# Substitutions in a nanobody directed at an ANR family transcriptional regulator

The binder covers a helical surface of an ANR family transcriptional regulator from Sphingomonas. Acidic side chains lie toward one end of this surface, while a histidine, several alanines and a leucine make up a less charged stretch alongside them. No experiment stands behind this account: all structures and all effects on binding are model predictions.

Target sequence: MSTTVLFYQDRARQAHADAASATLDNVRDRWLRAAKAWDEMAVRAEKTEQRRSVNEEAKLSVSMMAI

Starting nanobody (VHH): DVQLVESGGGLVQAGGSLRVSCAASGRTYRIVAMGWFRQAPGKEREFVAAIGWTGGSTYYADSVKGRFTISRDSAKNTVYLQMNSLKPEDTAVYYCAAGPPNYKDFPYNPDKYQYWGQGTQVTVSS

The predicted pose of the binder on its target:
């Protein structure tokens, strides 16, 4: 798992923790929205890393076949 | 997509002890609290215990205080419920639950938990 994905996941975890500690509803809602945004970034980054990994494996397979 | 898997249920005599566990997998960063609920036949699901993920705060139903202990292994995303001094009234299916919002004021409400395990049967014979 890349450092970028881990960073977004950690920010989502932190935002959830901040929401849990909030005493005012509007503050909690802001943290929950931030947590959702970080989660979406983590999901997108995971998909990008998965596509990159699949593409590199395909390129290596083709190169080995040509040799 | 969080998956919860319970284990450790079984048959035990009254006064005995049993430990159930719940392993979380997938996007575990979405979890801020985990808890245990139980459901006896013909009854509604009731709160047993919960633990906060970051601060480690624990919550117990009055009926289990002093007998049950909830704990977690942060390295493995696993929650344990140690059940001591078991009574026939503790017989139920025990469900693991996990959720993010409104944590401290409502650990007791099953509607606040987004992810659920399949349940594990605990049977206490007299």
């Amino acid at each position: 798992m890349s450092t970028t994905v881990l960073f977004y996941q950690d920010r989502a975890r932190q935002a959830h923790a901040d929401a849990a500690s909030a005493t005012l509803d509007n503050v909690r809602d802001r943290w929950l929205r931030a947590a959702k945004a970080w989660d979406e970034m983590a999901v997108r980054a995971e998909k990008t890393e998965q596509r990159r990994s699949v593409n590199e494996e395909a390129k290596l397979s083709v190169s080995m076949m040509a040799i | 997509d969080v998956q919860l898997v319970e284990s450790g249920g079984g048959l035990v005599q009254a006064g005995g002890s049993l430990r159930v566990s719940c392993a979380a997998s997938g996007r575990t960063y979405r979890i801020v609290a985990m808890g245990w609920f139980r459901q006896a036949p013909g009854k509604e699901r009731e709160f047993v215990a919960a633990i906060g993920w970051t601060g480690g705060s624990t919550y117990y139903a009055d009926s289990v205080k002093g007998r049950f202990t909830i704990s977690r292994d942060s390295a493995k995303n696993t929650v344990y419920l140690q059940m001591n001094s078991l009574k026939p009234e503790d017989t139920a299916v025990y469900y693991c639950a996990a959720g993010p919002p409104n944590y401290k004021d409502f650990p007791y409400n099953p509607d606040k938990y987004q992810y659920w395990g399949q349940g594990t049967q605990v049977t206490v014979s007299s």

Both chains are numbered sequentially, without an antibody numbering scheme. In the starting complex, binder R27 and R30 of CDR1 form salt bridges with target E46 and D39, respectively. Binder Y29 lies against target Q9, A12, R13 and D39 and hydrogen-bonds to D39. Binder V32 rests on target H16, and P101 of CDR3 on target L32.

Substitutions always refer to the binder. Each variant is built on and compared with the baseline, the best design up to that point, which is initially the starting nanobody.

## CDR1 and the surface around target D39 and E46

R30S/Y113I comes out behind in the prediction. Serine is too short and lacks the charge to reproduce the salt bridge from binder R30 to target D39, whereas Y113 in CDR3 has no consistent target contact to lose. The missing bridge is the more obvious explanation, but the variant cannot be placed reliably on the target, and an effect of I113 on the loop remains possible.

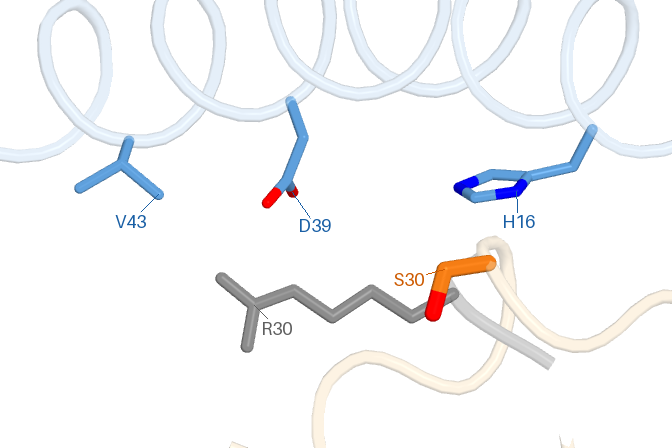
R30S near target H16, D39 and V43, with the old side chain in gray, the new one in orange and target residues in blue. Here and below, any dashes link polar atoms that lie close in one sampled model; the text counts only contacts that most of the models share.

R27S/V32I is a predicted loss. It removes the arginine that pairs with target E46 and enlarges the CDR1 side chain resting on target H16. With no dependable pose for the variant, lost charge pairing and crowding at the histidine cannot be told apart.

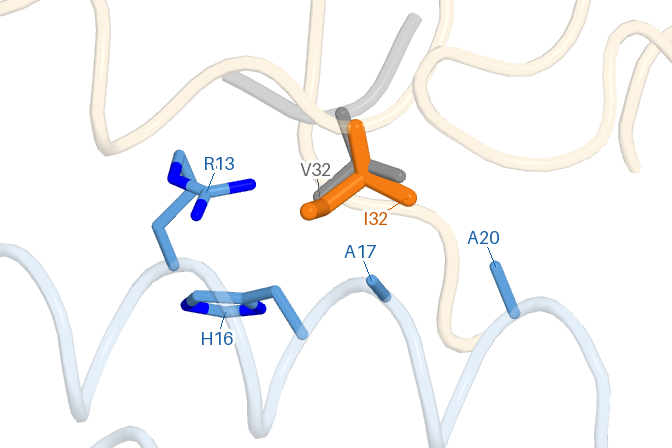
V32I with target R13, H16, A17 and A20.

R27Q/R30K is inferior by the score, and its placement is uncertain. Glutamine can donate hydrogen bonds but offers target E46 no countercharge. Lysine keeps a positive charge for target D39, yet has less reach than arginine and lacks its flat guanidinium group, which can engage both oxygens of a carboxylate. Either difference could matter.

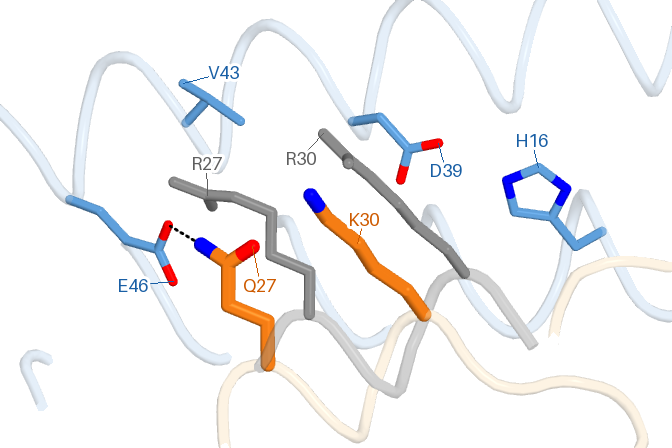
R27Q and R30K with target H16, D39, V43 and E46.

For V32Y/A33L, predicted binding is weaker. Both substitutions add bulk to CDR1, where V32 touches target H16 and A33 makes no regular contact with the target. The model finds no convincing arrangement; tyrosine may be too large for the space beside the histidine, or leucine may disturb the base of the loop.

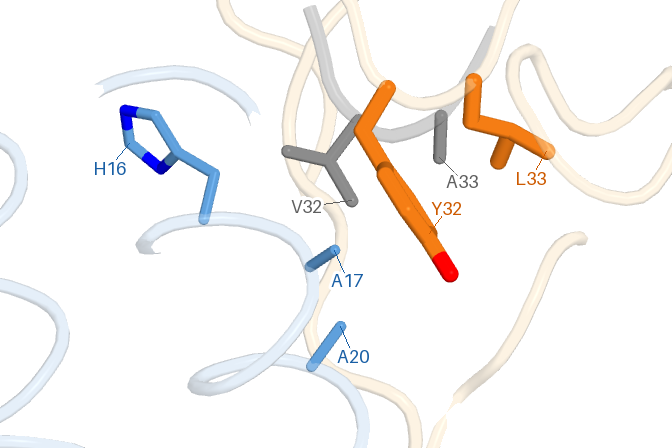
V32Y and A33L with target H16, A17 and A20.

Y29T/P100Q is less likely to bind, by the model, and yields no trustworthy pose. The ring of binder Y29 spans target Q9, A12, R13 and D39, and a threonine, despite its hydroxyl, could hardly cover that area or reach as far for a hydrogen bond. P100 has no stable target contact in this baseline, although replacing a proline may loosen CDR3.

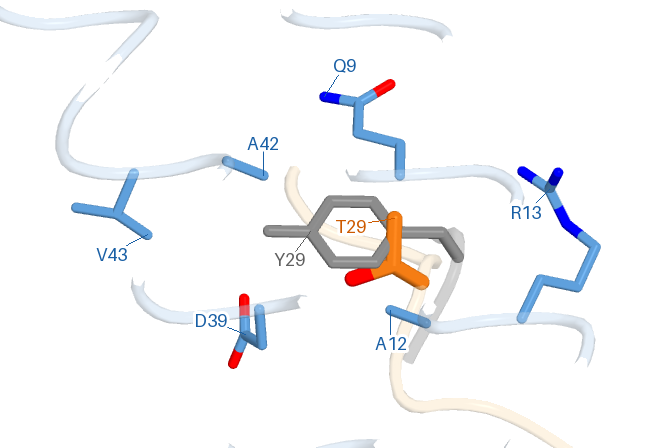
Y29T, overlaid on the earlier design's pose, with target Q9, A12, R13, D39, A42 and V43.

R27K/V32D also falls behind in the prediction. Lysine could in principle preserve the pairing with target E46, while aspartate puts a charge where valine makes a nonpolar contact with target H16. Shielding that charge from water could be costly, but the complex is too poorly defined to show this, and the lysine is not tested alone.

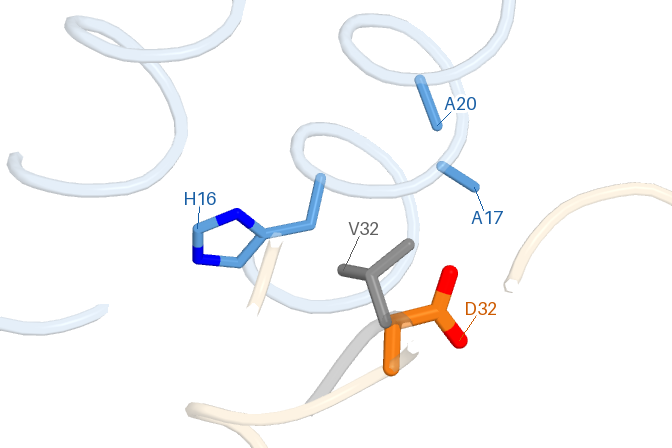
V32D, overlaid on the earlier design's pose, with target H16, A17 and A20.

With R30Y/P101Q, the result is a predicted loss and an unresolved binding mode. Tyrosine cannot form the salt bridge to target D39, and glutamine brings a polar amide to the CDR3 position that rests on the hydrophobic target L32. Both are plausible costs.

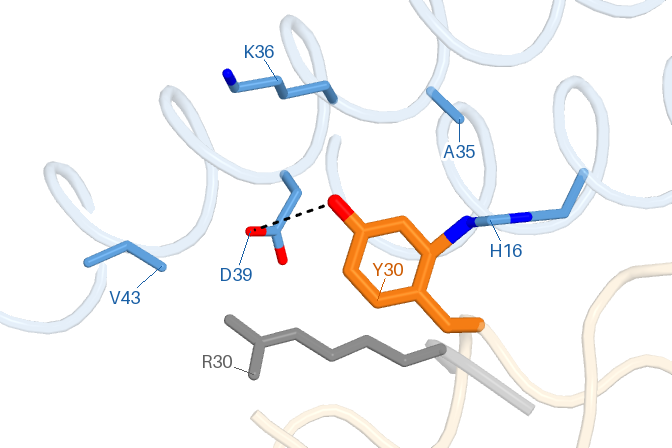
R30Y with target H16, A35, K36, D39 and V43.

R27F/R30E scores as inferior to the baseline. Phenylalanine has no charge with which to pair with target E46, and glutamate would face target D39 with a like charge. The model cannot settle on a pose, which is consistent with CDR1 losing its electrostatic match to this acidic patch. The starting nanobody remains the baseline.

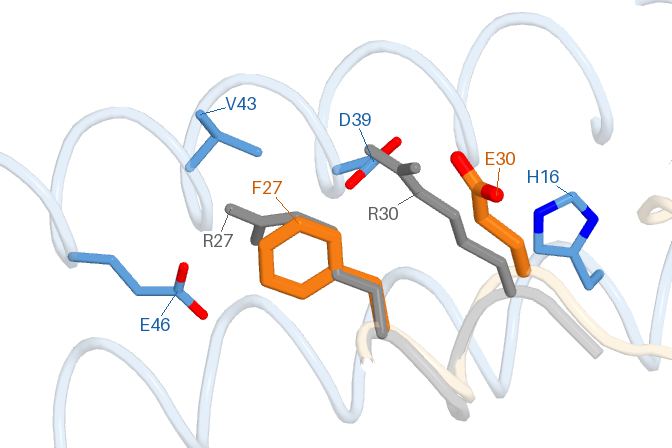
R27F and R30E, overlaid on the earlier design's pose, with target H16, D39, V43 and E46.

## CDR2 and CDR3 along target A17, A20 and L32

T54P/P101V comes out ahead in the prediction. In CDR2, T54 only grazes target A17, whereas the new proline sits against it; a rigid, nonpolar ring is a reasonable match for an exposed alanine methyl group. In CDR3, the contact of P101 with target L32 disappears, and valine finds no consistent replacement. The contacts point toward P54 as the source of the gain, but the substitutions are not separated. Both enter the baseline.

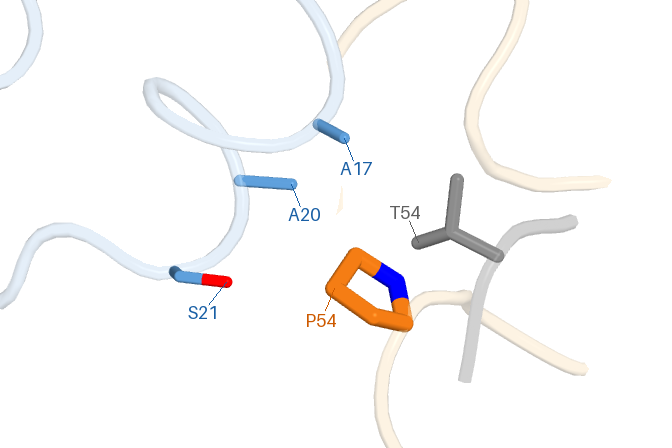
T54P with target A17, A20 and S21.

N102T/Y103S is a predicted gain over that new baseline. Beforehand, binder N102 lies against target A20 and Y103 against target R28. Afterward, T102 contacts target L32, S103 merely brushes R28, and the unchanged binder V101 meets A20. CDR3 thus appears to settle differently, matching valine with alanine and the methyl-bearing threonine with leucine. This nonpolar fit may outweigh the lost tyrosine contact, and both substitutions are carried forward.

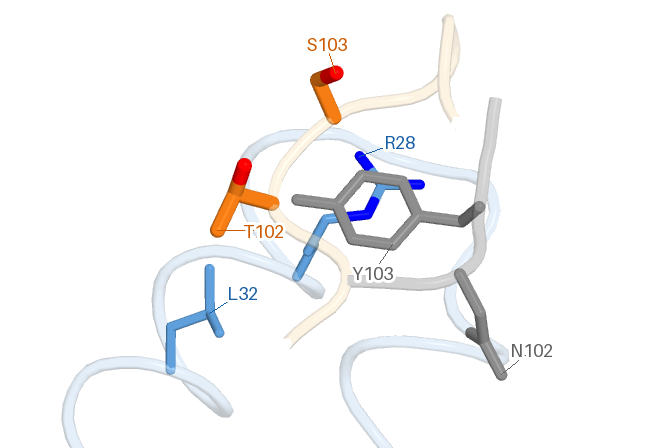
N102T and Y103S with target R28 and L32, the previous binder being overlaid on the new pose.

## Loop contacts from target Q9 to E46

Predicted binding is much weaker for R27E/P100A. Glutamate reverses the charge opposite target E46, replacing attraction with likely repulsion. Binder P100 rests on target H16 in the current baseline, so alanine would offer less surface there while freeing the CDR3 backbone. No reliable complex emerges to apportion the loss.

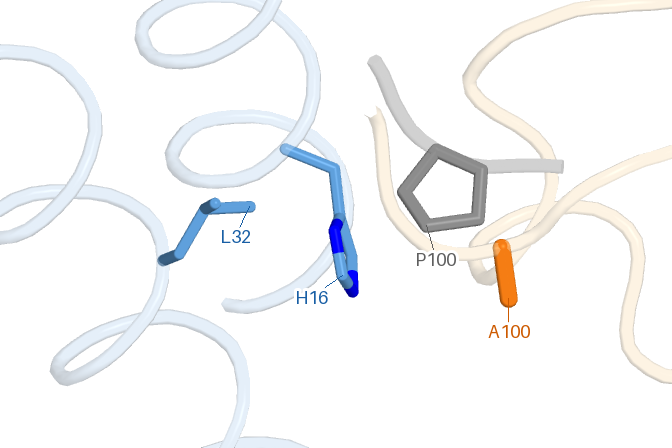
P100A with target H16 and L32.

Y29H/V101I comes out far behind in the prediction, with no well-defined pose. Histidine is aromatic but shorter and more polar than tyrosine, and may neither cover target Q9, A12 and R13 nor reach D39 in the same way. Isoleucine adds a carbon at the contact with target A20, where space may be limited. Seemingly modest substitutions can therefore be costly together.

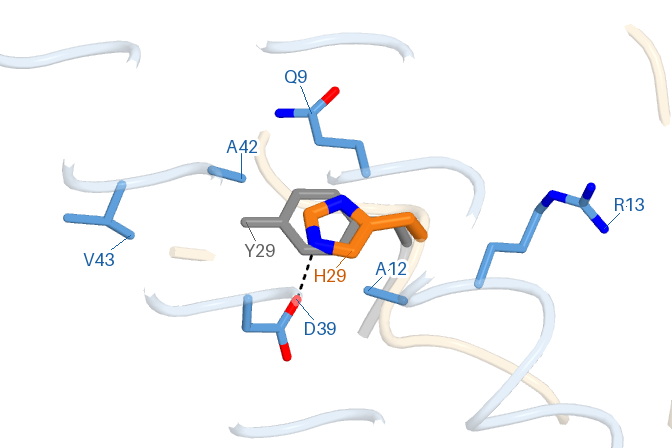
Y29H with target Q9, A12, R13, D39, A42 and V43.

R27D/Y29E is far less likely to bind, by the model. It replaces the arginine paired with target E46 and the tyrosine bonded to target D39 with acids. Although E29 might in principle pair with target R13, no credible pose is found. Repulsion from the acidic patch and loss of the aromatic ring are both likely contributors.

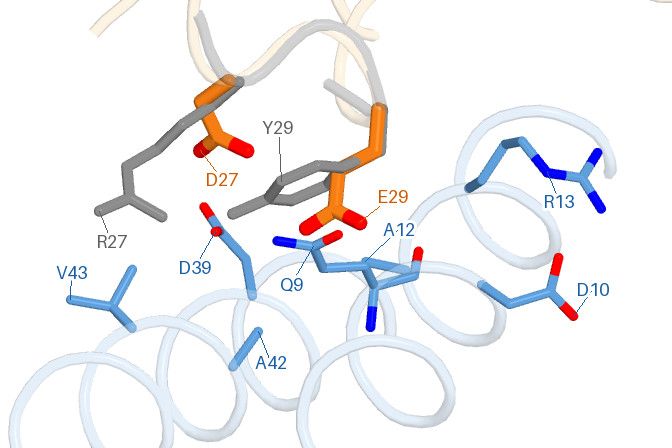
R27D and Y29E, overlaid on the earlier design's pose, with target Q9, D10, A12, R13, D39, A42 and V43.

Y29L/S103R gives a large predicted loss, and the binder's position is again uncertain. Leucine keeps hydrophobic character at binder position 29 but has neither the flat ring nor the hydroxyl that bonds to target D39. In CDR3, arginine replaces a serine that lightly touches target R28, potentially bringing like charges together.

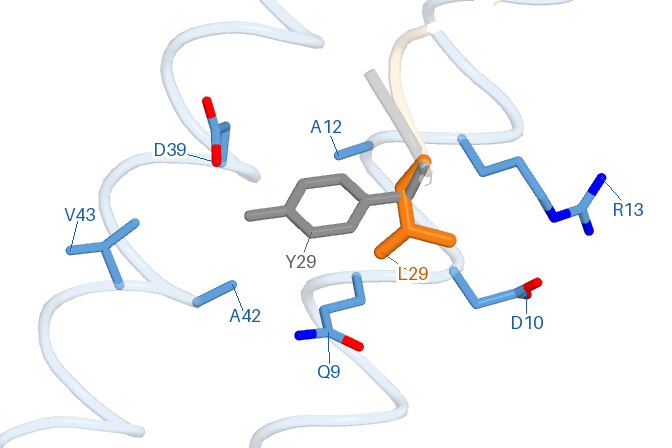
Y29L, overlaid on the earlier design's pose, with target Q9, D10, A12, R13, D39, A42 and V43.

P54S/K104E is markedly inferior by the score. Binder P54 now lies against both target A17 and A20, and serine would supply less nonpolar surface and less rigidity. K104 in CDR3 only skims target D25 and R28, so glutamate could be repelled by the former or attracted by the latter. Without a dependable pose, the effect of that charge reversal is unclear. The baseline stays as it is.

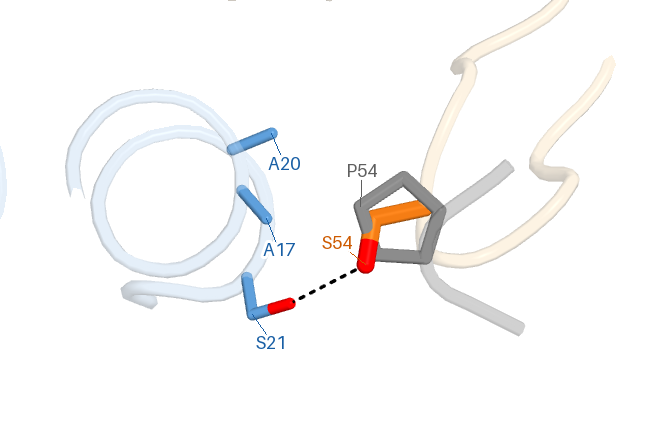
P54S with target A17, A20 and S21.

## The surface around target H16

V32A/K104S is superior by the score. Binder V32 contacts target H16 and A20, and the smaller alanine retains only H16. Serine at binder position 104 keeps a faint contact with target R28 and drops the one with D25. These reduced contacts do not explain the gain, though smaller side chains might let the loops seat more easily or remove a positive charge near R28. Both substitutions join the baseline.

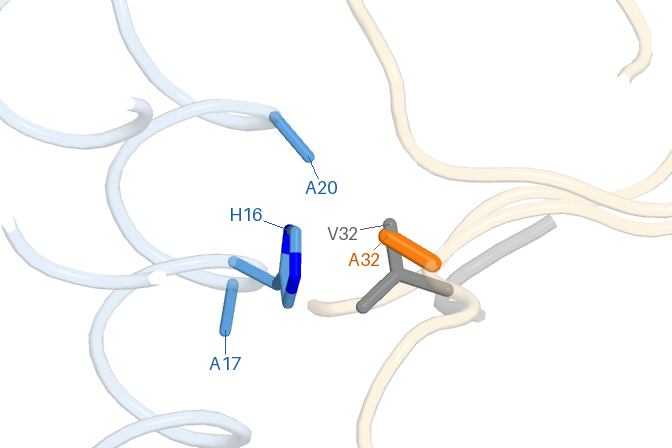
V32A with target H16, A17 and A20.

R30I/P100E is predicted to bind much more weakly. Binder R30 both lies against target D39 and forms a salt bridge with it, an interaction that isoleucine cannot make. Glutamate, meanwhile, replaces the rigid proline on target H16 with a flexible, charged side chain. The model offers no secure placement, and either substitution could be responsible.

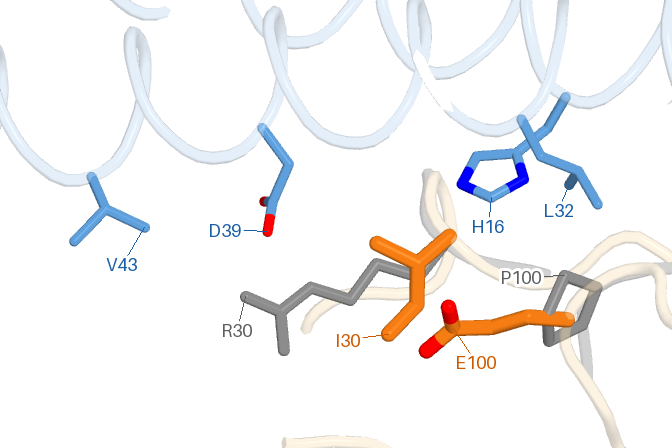
R30I and P100E with target H16, L32, D39 and V43.

R30K/A32P is a large predicted loss. Here the contacts can be followed: K30 only grazes target H16 and D39, and the salt bridge is gone despite the conserved charge. P32 still rests on H16, although proline could strain the CDR1 backbone. The missing bridge suggests that the reach and shape of arginine matter, but the lysine's effect is not isolated.

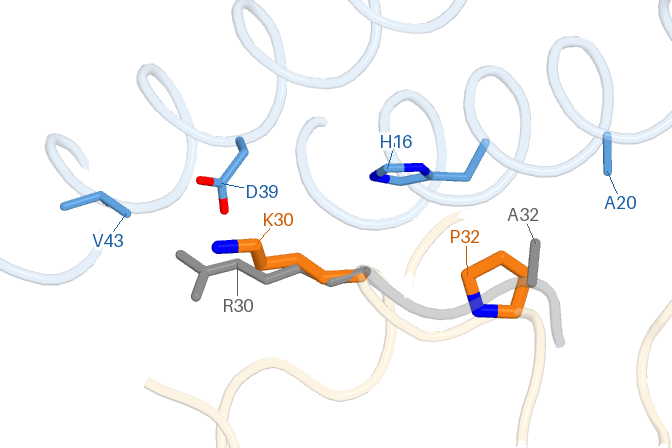
R30K and A32P with target H16, A20, D39 and V43.

## The resulting interface

The best design overall carries V32A/T54P/P101V/N102T/Y103S/K104S. It comes out far ahead of the starting nanobody in the prediction, and the model has moderate confidence in its interface.

Final nanobody: DVQLVESGGGLVQAGGSLRVSCAASGRTYRIAAMGWFRQAPGKEREFVAAIGWPGGSTYYADSVKGRFTISRDSAKNTVYLQMNSLKPEDTAVYYCAAGPVTSSDFPYNPDKYQYWGQGTQVTVSS

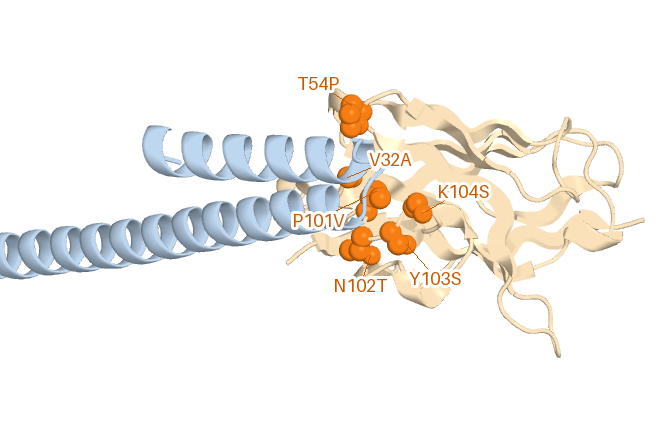
The whole final complex, with the target in pale blue, the binder in pale orange and side chains that differ from the start as orange spheres.

Because every variant changes two positions, preferences at individual sites are inferences. At the acidic end of the target, the predictions favor arginine at binder positions 27 and 30, paired with target E46 and D39. They also favor tyrosine at binder position 29, whose ring covers target Q9, A12 and R13 and which hydrogen-bonds to D39. Every variant that replaces any of these residues falls behind, including those with lysine for arginine or histidine for tyrosine.

Across the rest of the surface, the predictions favor compact, largely nonpolar side chains: binder A32 and P100 on target H16, P54 on A17, V101 on A20 and T102 on L32. Serines suit binder positions 103 and 104, at the margin near target R28. The features to avoid, by the model, are acids opposite target D39 and E46, loss of the tyrosine, bulky or charged side chains against H16, and a long positive side chain beside R28.